Changing a nanobody against a DUF3240 protein, one residue at a time

The target is a DUF3240 domain-containing protein from Halothiobacillus: MTPNAVRLDLISPRELEADLTDWLTEHQPEAPLLVTHVNGHNDASRPMTIAEQVAGTLPLIRLSLTTNEETARRLLASLATDYAGSGVRWSMWPVETGRV

The starting nanobody, numbered sequentially along its chain: QVQLQESGGGLVQAGGSLRLSCAASGYTVSSRVNGWYRQAPGKEREFVAAIMKGGFTLYADSVKGRFTISRDNAKNTVYLQMNSLKPEDTAVYYCAAARAGLRRADYWGQGTQVTVSS

This is the structural model for those sequences.
């Protein structure tokens, strides 16, 4: 069991997938990263294209990793510097994690 | 091995337009973050605009709606279209490239002067 484990989620415009995965790999090369493609409702991360306005959704990604809170806080500080103004959002919550 | 060369700077009257070009070599412009920064006399270099690998663009608040960053992959060139220019836009403009991060630059061009007269 990892004490003080947290799940860190980043929500980003889909256009940033390659940039953010490269950035996360550079900052946390040994942490497994999960990427999920999602459609955002009521999201204002960037102006919508005409096709997106017709569909009523914004194409987004969710990038998820599990780490400790101290490491997550350091990642978020670096993200705030490197991606200021990008519309990338984050959330974290405590988790119990294990392997069978 | 990465080289960036800016062109298109000059003198323009307030309200005018100018298009800067940045010819890149040693990498493909779609494979990195490309951006523009500027430095006015006596001030620190500041971020202007960036275009990401997937085409996502970001602008400083001071230039939103007036400046447009773009790229032409066939010419391996990045552009900055500057419209509605103000005297406050006077600066040396630098093309920049980075492996990751929207506002970090690993490589710089030599700069091109833009002067906006009132």

Every structure and outcome here comes from computer prediction, and none has been measured.

Design 1. The starting nanobody is the first template, meaning the best design so far, on which each swap is made. L58I alters a CDR2 leucine that rests against the target's G85 and S86. Predicted affinity is essentially unchanged, and the template keeps L58. Isoleucine touches the same loop residues, so this spot seems to accept either shape of a medium-sized aliphatic side chain.

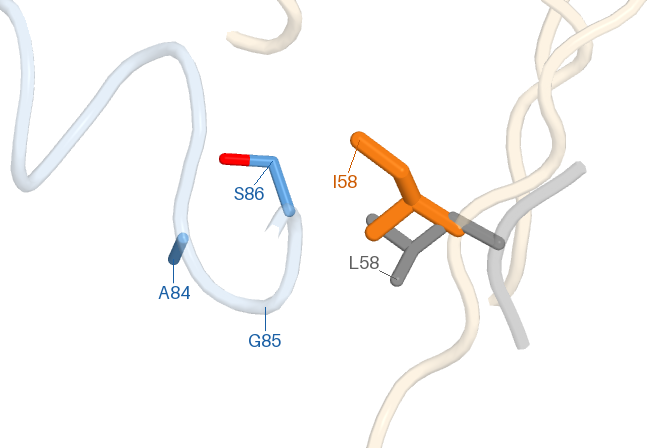
L58I beside target A84, G85 and S86, with the old side chain gray, the new one orange and the target's residues blue. Dashes in these pictures mark polar contacts in a single prediction; the text follows the consensus of the predictions, so the two can differ.

Design 2. L58W puts tryptophan in place of the same leucine, next to target G85 and S86. This time predicted affinity is lower, and the template stays. The nanobody has no reliable modelled position, so the new contacts are unknown. Since isoleucine is tolerated, the large indole ring is probably too bulky here.

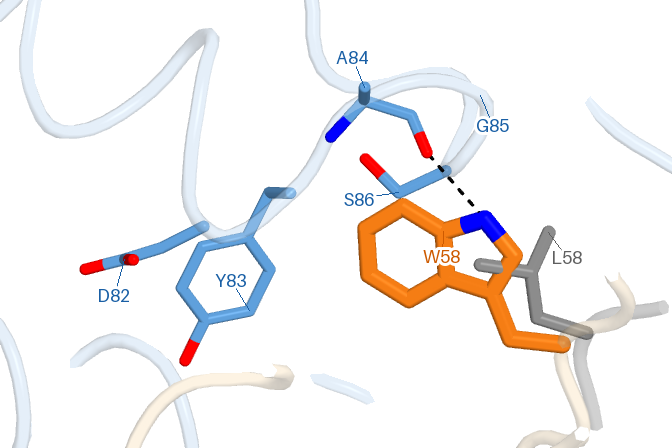
L58W with target residues D82 through S86.

Design 3. R103Y replaces a CDR3 arginine that only grazes the target's T81, D82 and A84. The result is lower predicted affinity, so R103 remains. The complex cannot be modelled with confidence, and such light original contacts do little to explain the loss. Positive charge near D82 may help.

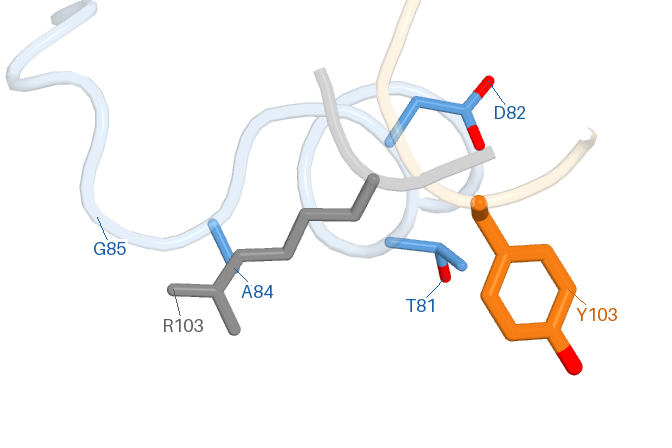
R103Y, laid onto the earlier design's pose, near target T81, D82, A84 and G85.

Design 4. K53V changes a CDR2 lysine that lies against target D19 and forms a salt bridge with D22. Predicted affinity comes out lower, and the swap is dropped. The binding arrangement becomes uncertain. Valine is short and uncharged, so the likely cost is the charge pairing with this acidic face of the target's helix.

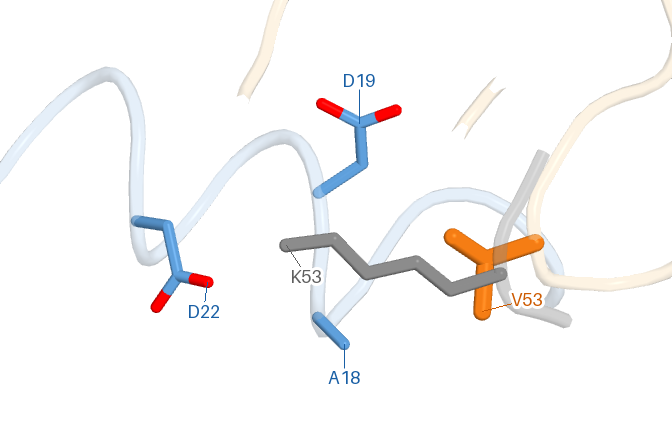
K53V facing target A18, D19 and D22.

Design 5. A100T enlarges a CDR3 alanine in contact with the target's W23. Predicted affinity holds about level, and A100 stays. Threonine still meets W23, also touches D22, and hydrogen-bonds to E26. The additions may simply break even, since a polar group gives up bonds to water when it makes them to a protein.

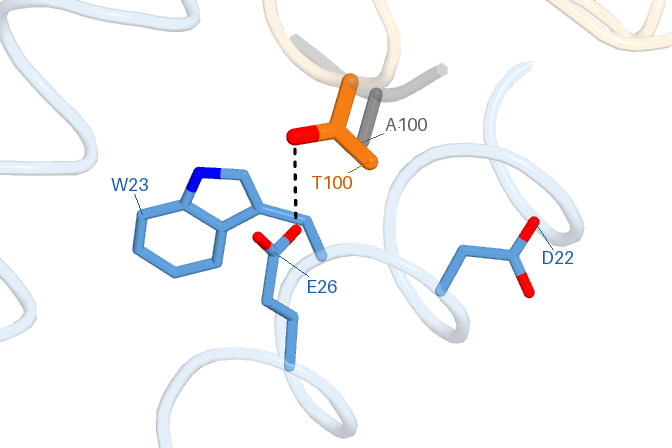
A100T next to target D22, W23 and E26.

Design 6. F56I removes a CDR2 aromatic ring that touches the target's P13, E15, L16, R46 and S86. Predicted affinity is lower, leaving the template as it is. No dependable model of the complex emerges. Isoleucine branches close to the backbone, and its shape may be poorly suited to covering this broad patch.

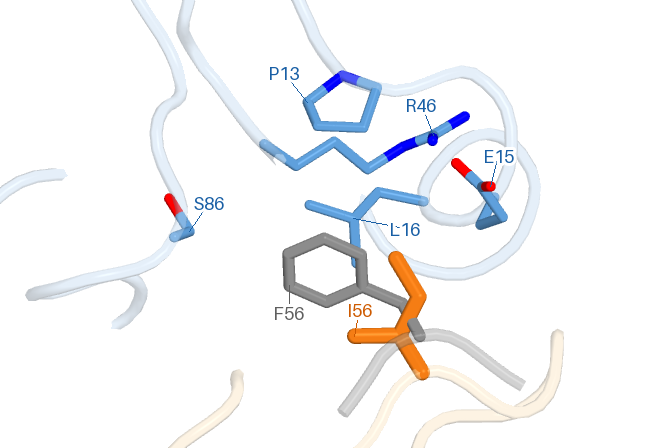
F56I among target P13, E15, L16, R46 and S86.

Design 7. L102I changes a CDR3 leucine whose backbone hydrogen-bonds to the backbone of target D82. Predicted affinity is higher, and this design becomes the template. I102 keeps that bond and gains further hydrogen bonding and close contact with D82, while the nanobody's L58 now reaches target Y83. Branching near the backbone restricts a residue's conformations, which may steady CDR3 against the target.

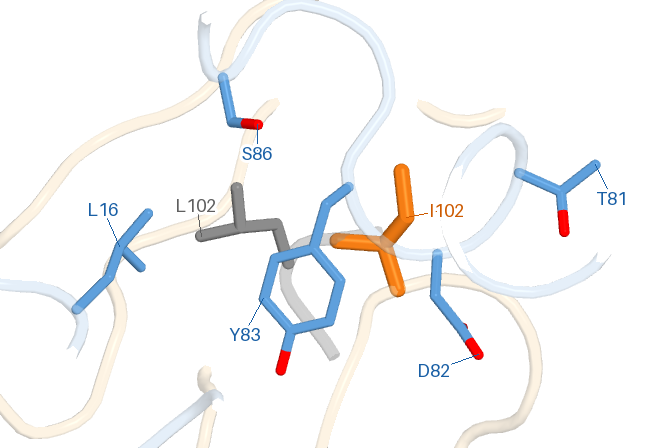
L102I with target L16, T81, D82, Y83 and S86.

Design 8. G101V adds a side chain to a CDR3 glycine whose backbone hydrogen-bonds to target Y83. Against the new template, predicted affinity is lower, so glycine stays. Valine touches the target's W23 and D82, but neighboring I102 loses its backbone pairing and packing with D82, and L58 leaves Y83. The added bulk probably shifts the loop out of place.

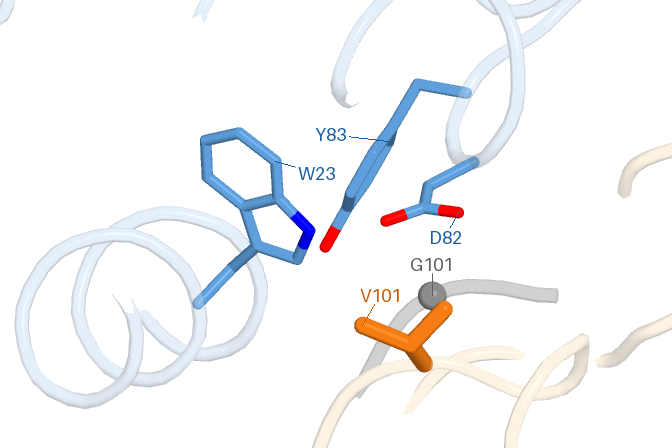
G101V near target W23, D82 and Y83.

Design 9. G101S tries a small polar side chain at the same glycine, the backbone partner of target Y83. Predicted affinity is again lower, and the swap is not kept. Serine hydrogen-bonds to target D82, and new bonds link nanobody G54 to D19 and R103 to T81. However, I102 loses its backbone pairing with D82, R103 loses its backbone bond to D82, and L58 parts from Y83. Even a small side chain appears to disturb the loop.

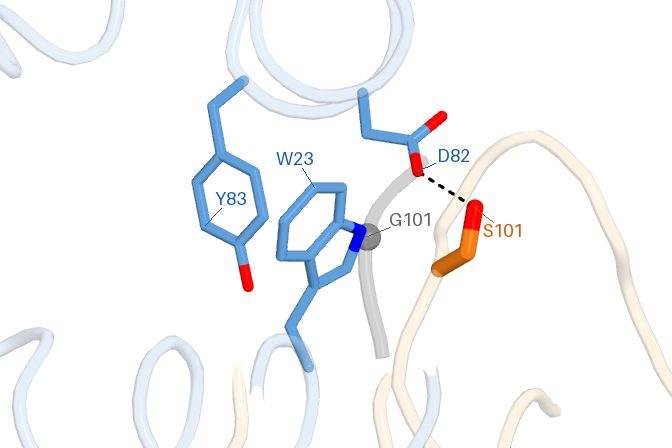
G101S near target W23, D82 and Y83.

Design 10. G54D places aspartate at a CDR2 glycine that just brushes the target's E15 and D19. Predicted affinity is far lower, and the template keeps G54. The nanobody can no longer be placed reliably. Repulsion from these acidic target residues is a likely cause, although the turn may also need glycine's flexibility.

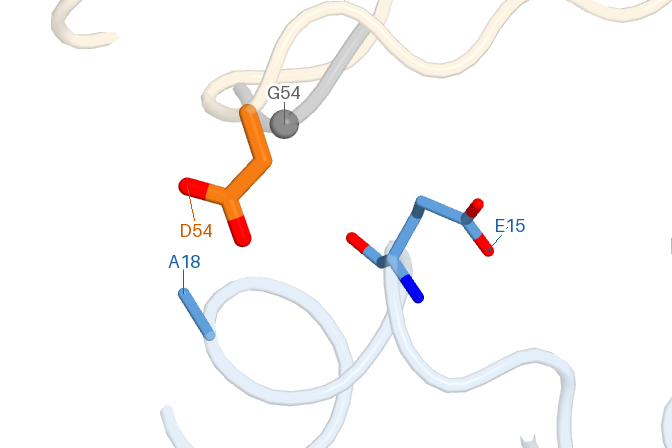
G54D beside target E15 and A18.

Design 11. R104N replaces a CDR3 arginine that formed a salt bridge with target D82 at the start but only skims it in the current template. There is little change in predicted affinity, and R104 is retained. Asparagine makes no consistent contact with the target, which suggests that this position contributes little in this template.

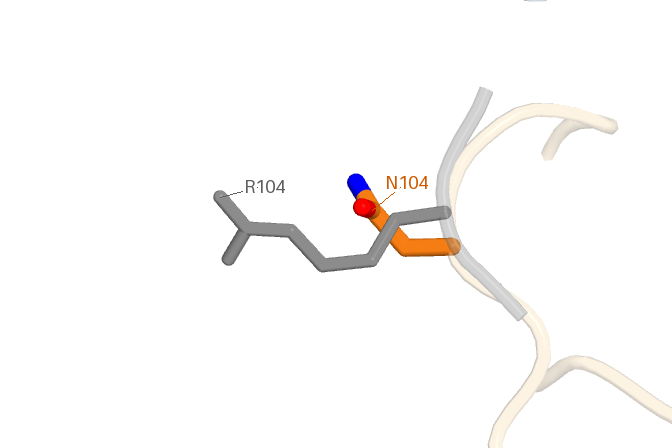
R104N, with no target residue close enough to be drawn.

Design 12. K53L returns to the CDR2 lysine, which now meets target D19 through both packing and a backbone hydrogen bond, and still pairs with D22. The outcome is far lower predicted affinity, so lysine stays. The modelled complex is too uncertain to show contacts. Leucine is longer than valine but equally uncharged, and the two losses together point to the value of the D22 salt bridge.

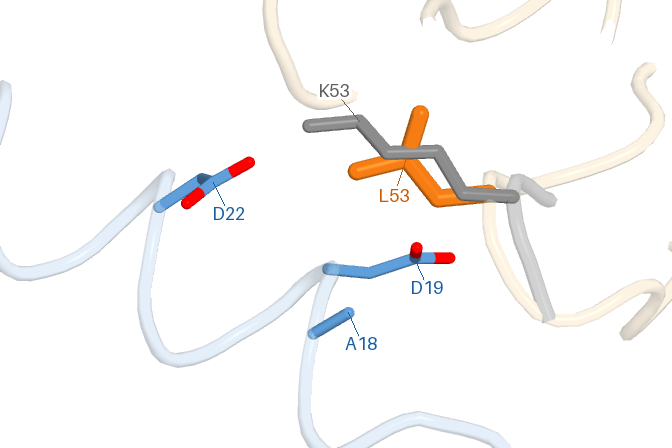
K53L facing target A18, D19 and D22.

Design 13. F56L substitutes leucine for the ring that covers target P13, E15, L16 and S86. Predicted affinity is about the same, and the template keeps F56. Leucine holds on to P13, E15 and L16, giving up S86, so an aromatic ring seems dispensable. Branching farther from the backbone may fit better than isoleucine's shape, though F56I was made on an earlier template.

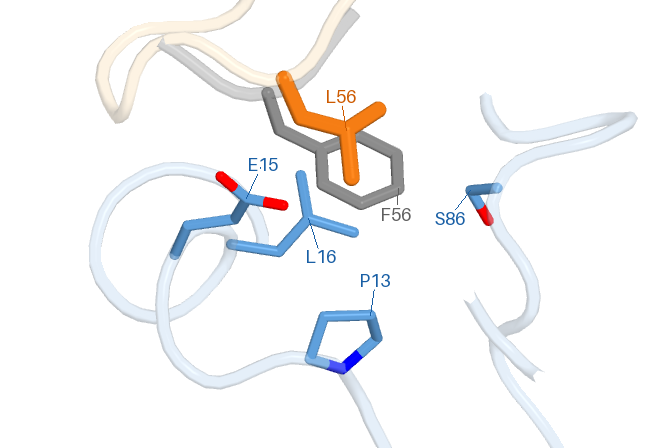
F56L against target P13, E15, L16 and S86.

Design 14. V33I lengthens a CDR1 valine that makes marginal contact with target D19. Predicted affinity is lower, and V33 remains. Isoleucine does no more than graze D19 either, but CDR3 changes: A100 gains contact with target E26, while G101 loses its bond to Y83 and I102 its backbone pairing with D82. The extra methyl group probably acts indirectly, by nudging that loop.

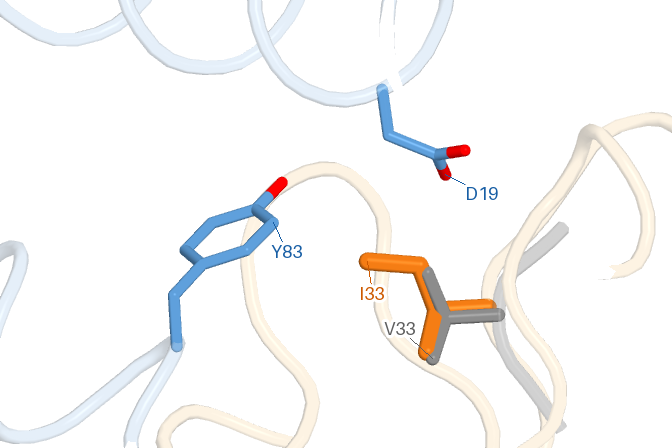
V33I near target D19 and Y83.

Design 15. G101R puts a long, positively charged side chain on the glycine that bonds to target Y83. It gives lower predicted affinity and is set aside. Arginine lies along the target's W23, E26 and H27, hydrogen-bonds to H27 and forms a salt bridge with D82. Yet I102 loses its backbone pairing and packing with D82, and F56 slips off P13. Valine, serine and arginine all break that pairing, which apparently outweighs the contacts they add.

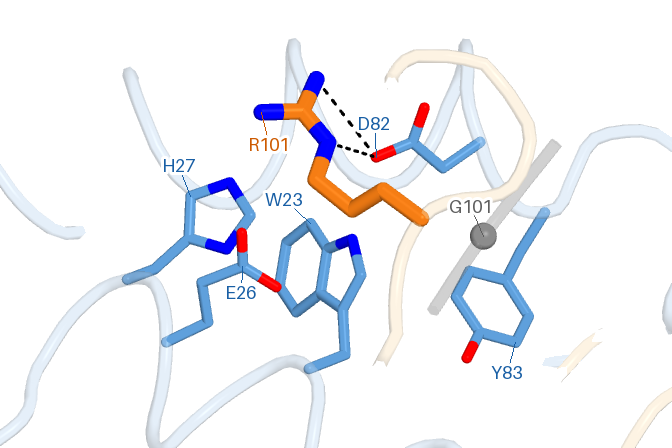
G101R with target W23, E26, H27, D82 and Y83.

Design 16. R103Y is now made on the template carrying I102, where the arginine's backbone hydrogen-bonds to target D82. Predicted affinity is lower here too, and arginine stays. Tyrosine settles against target T81 without the D82 bond, and L58 loses touch with Y83. The losses on both templates suggest that a flexible, positive side chain suits this spot better than a rigid ring.

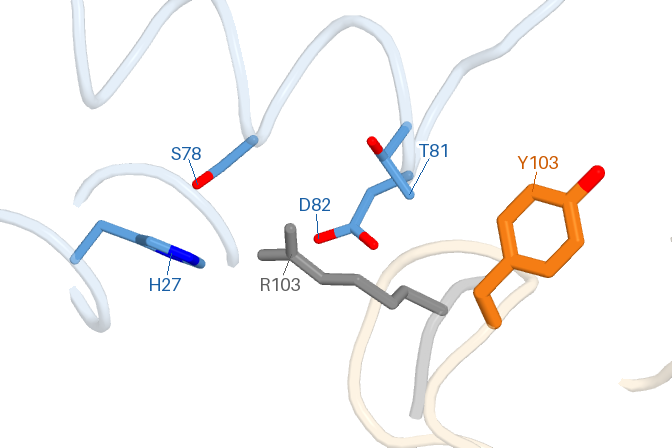
R103Y with target H27, S78, T81 and D82.

Design 17. M52A shortens a CDR2 methionine that presses against the target's L16, D19 and Y83. Predicted affinity is far higher, making this the new template. Alanine touches only D19, but nanobody G101 gains a backbone bond to D19, I102 meets Y83, and K53 reaches A18. Meanwhile K53 gives up its backbone bond to D19, and L58 lets go of Y83 and S86. Methionine was probably taking up room that CDR3 can use to sit closer to the target.

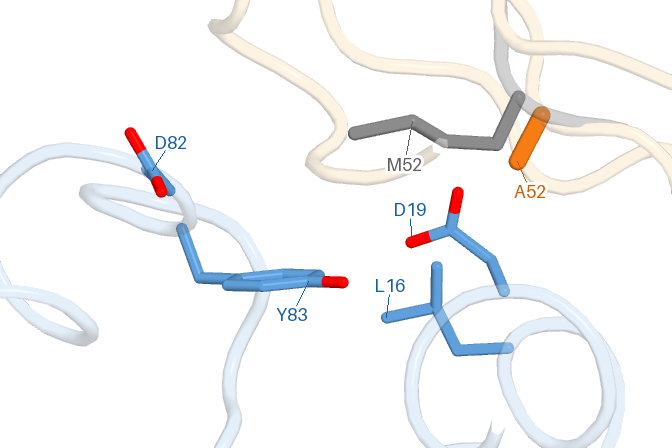
M52A with target L16, D19, D82 and Y83.

The best design overall is M52A+L102I, with a confidently modelled interface and far higher predicted affinity than the starting nanobody: QVQLQESGGGLVQAGGSLRLSCAASGYTVSSRVNGWYRQAPGKEREFVAAIAKGGFTLYADSVKGRFTISRDNAKNTVYLQMNSLKPEDTAVYYCAAARAGIRRADYWGQGTQVTVSS

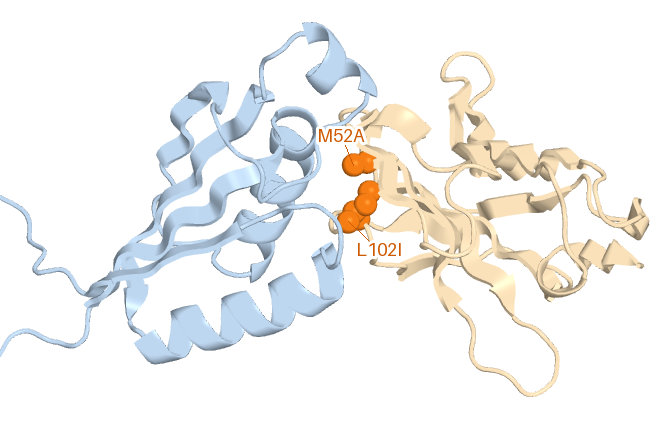
The whole final complex, with the target pale blue, the nanobody pale orange and the side chains that differ from the start as orange spheres.

Against this target, the predictions favor a binder that complements the acidic helix face around D19 and D22 while laying a loop closely along D82 and Y83. In CDR2, that means a small residue at 52, lysine at 53 to pair with target D22, and glycine at 54. Position 56 covers target P13, E15 and L16 with phenylalanine or leucine, and position 58 meets G85 with leucine or isoleucine.

In CDR3, alanine or threonine at 100 suits target W23. Glycine at 101 bonds through its backbone to D19 and Y83, isoleucine at 102 pairs with the backbone of D82 and rests on Y83, and arginine at 103 engages D82 and A84. R104 forms a salt bridge with target E26 in the final model, but its importance there is untested.

The predictions disfavor negative charge at 54, hydrophobic replacements for K53, isoleucine at 56, large rings at 58 or 103, and added bulk at 33 or 101. Above all, they favor preserving the backbone pairing between nanobody I102 and target D82: every design seen to lose it has lower predicted affinity, whatever contacts it gains.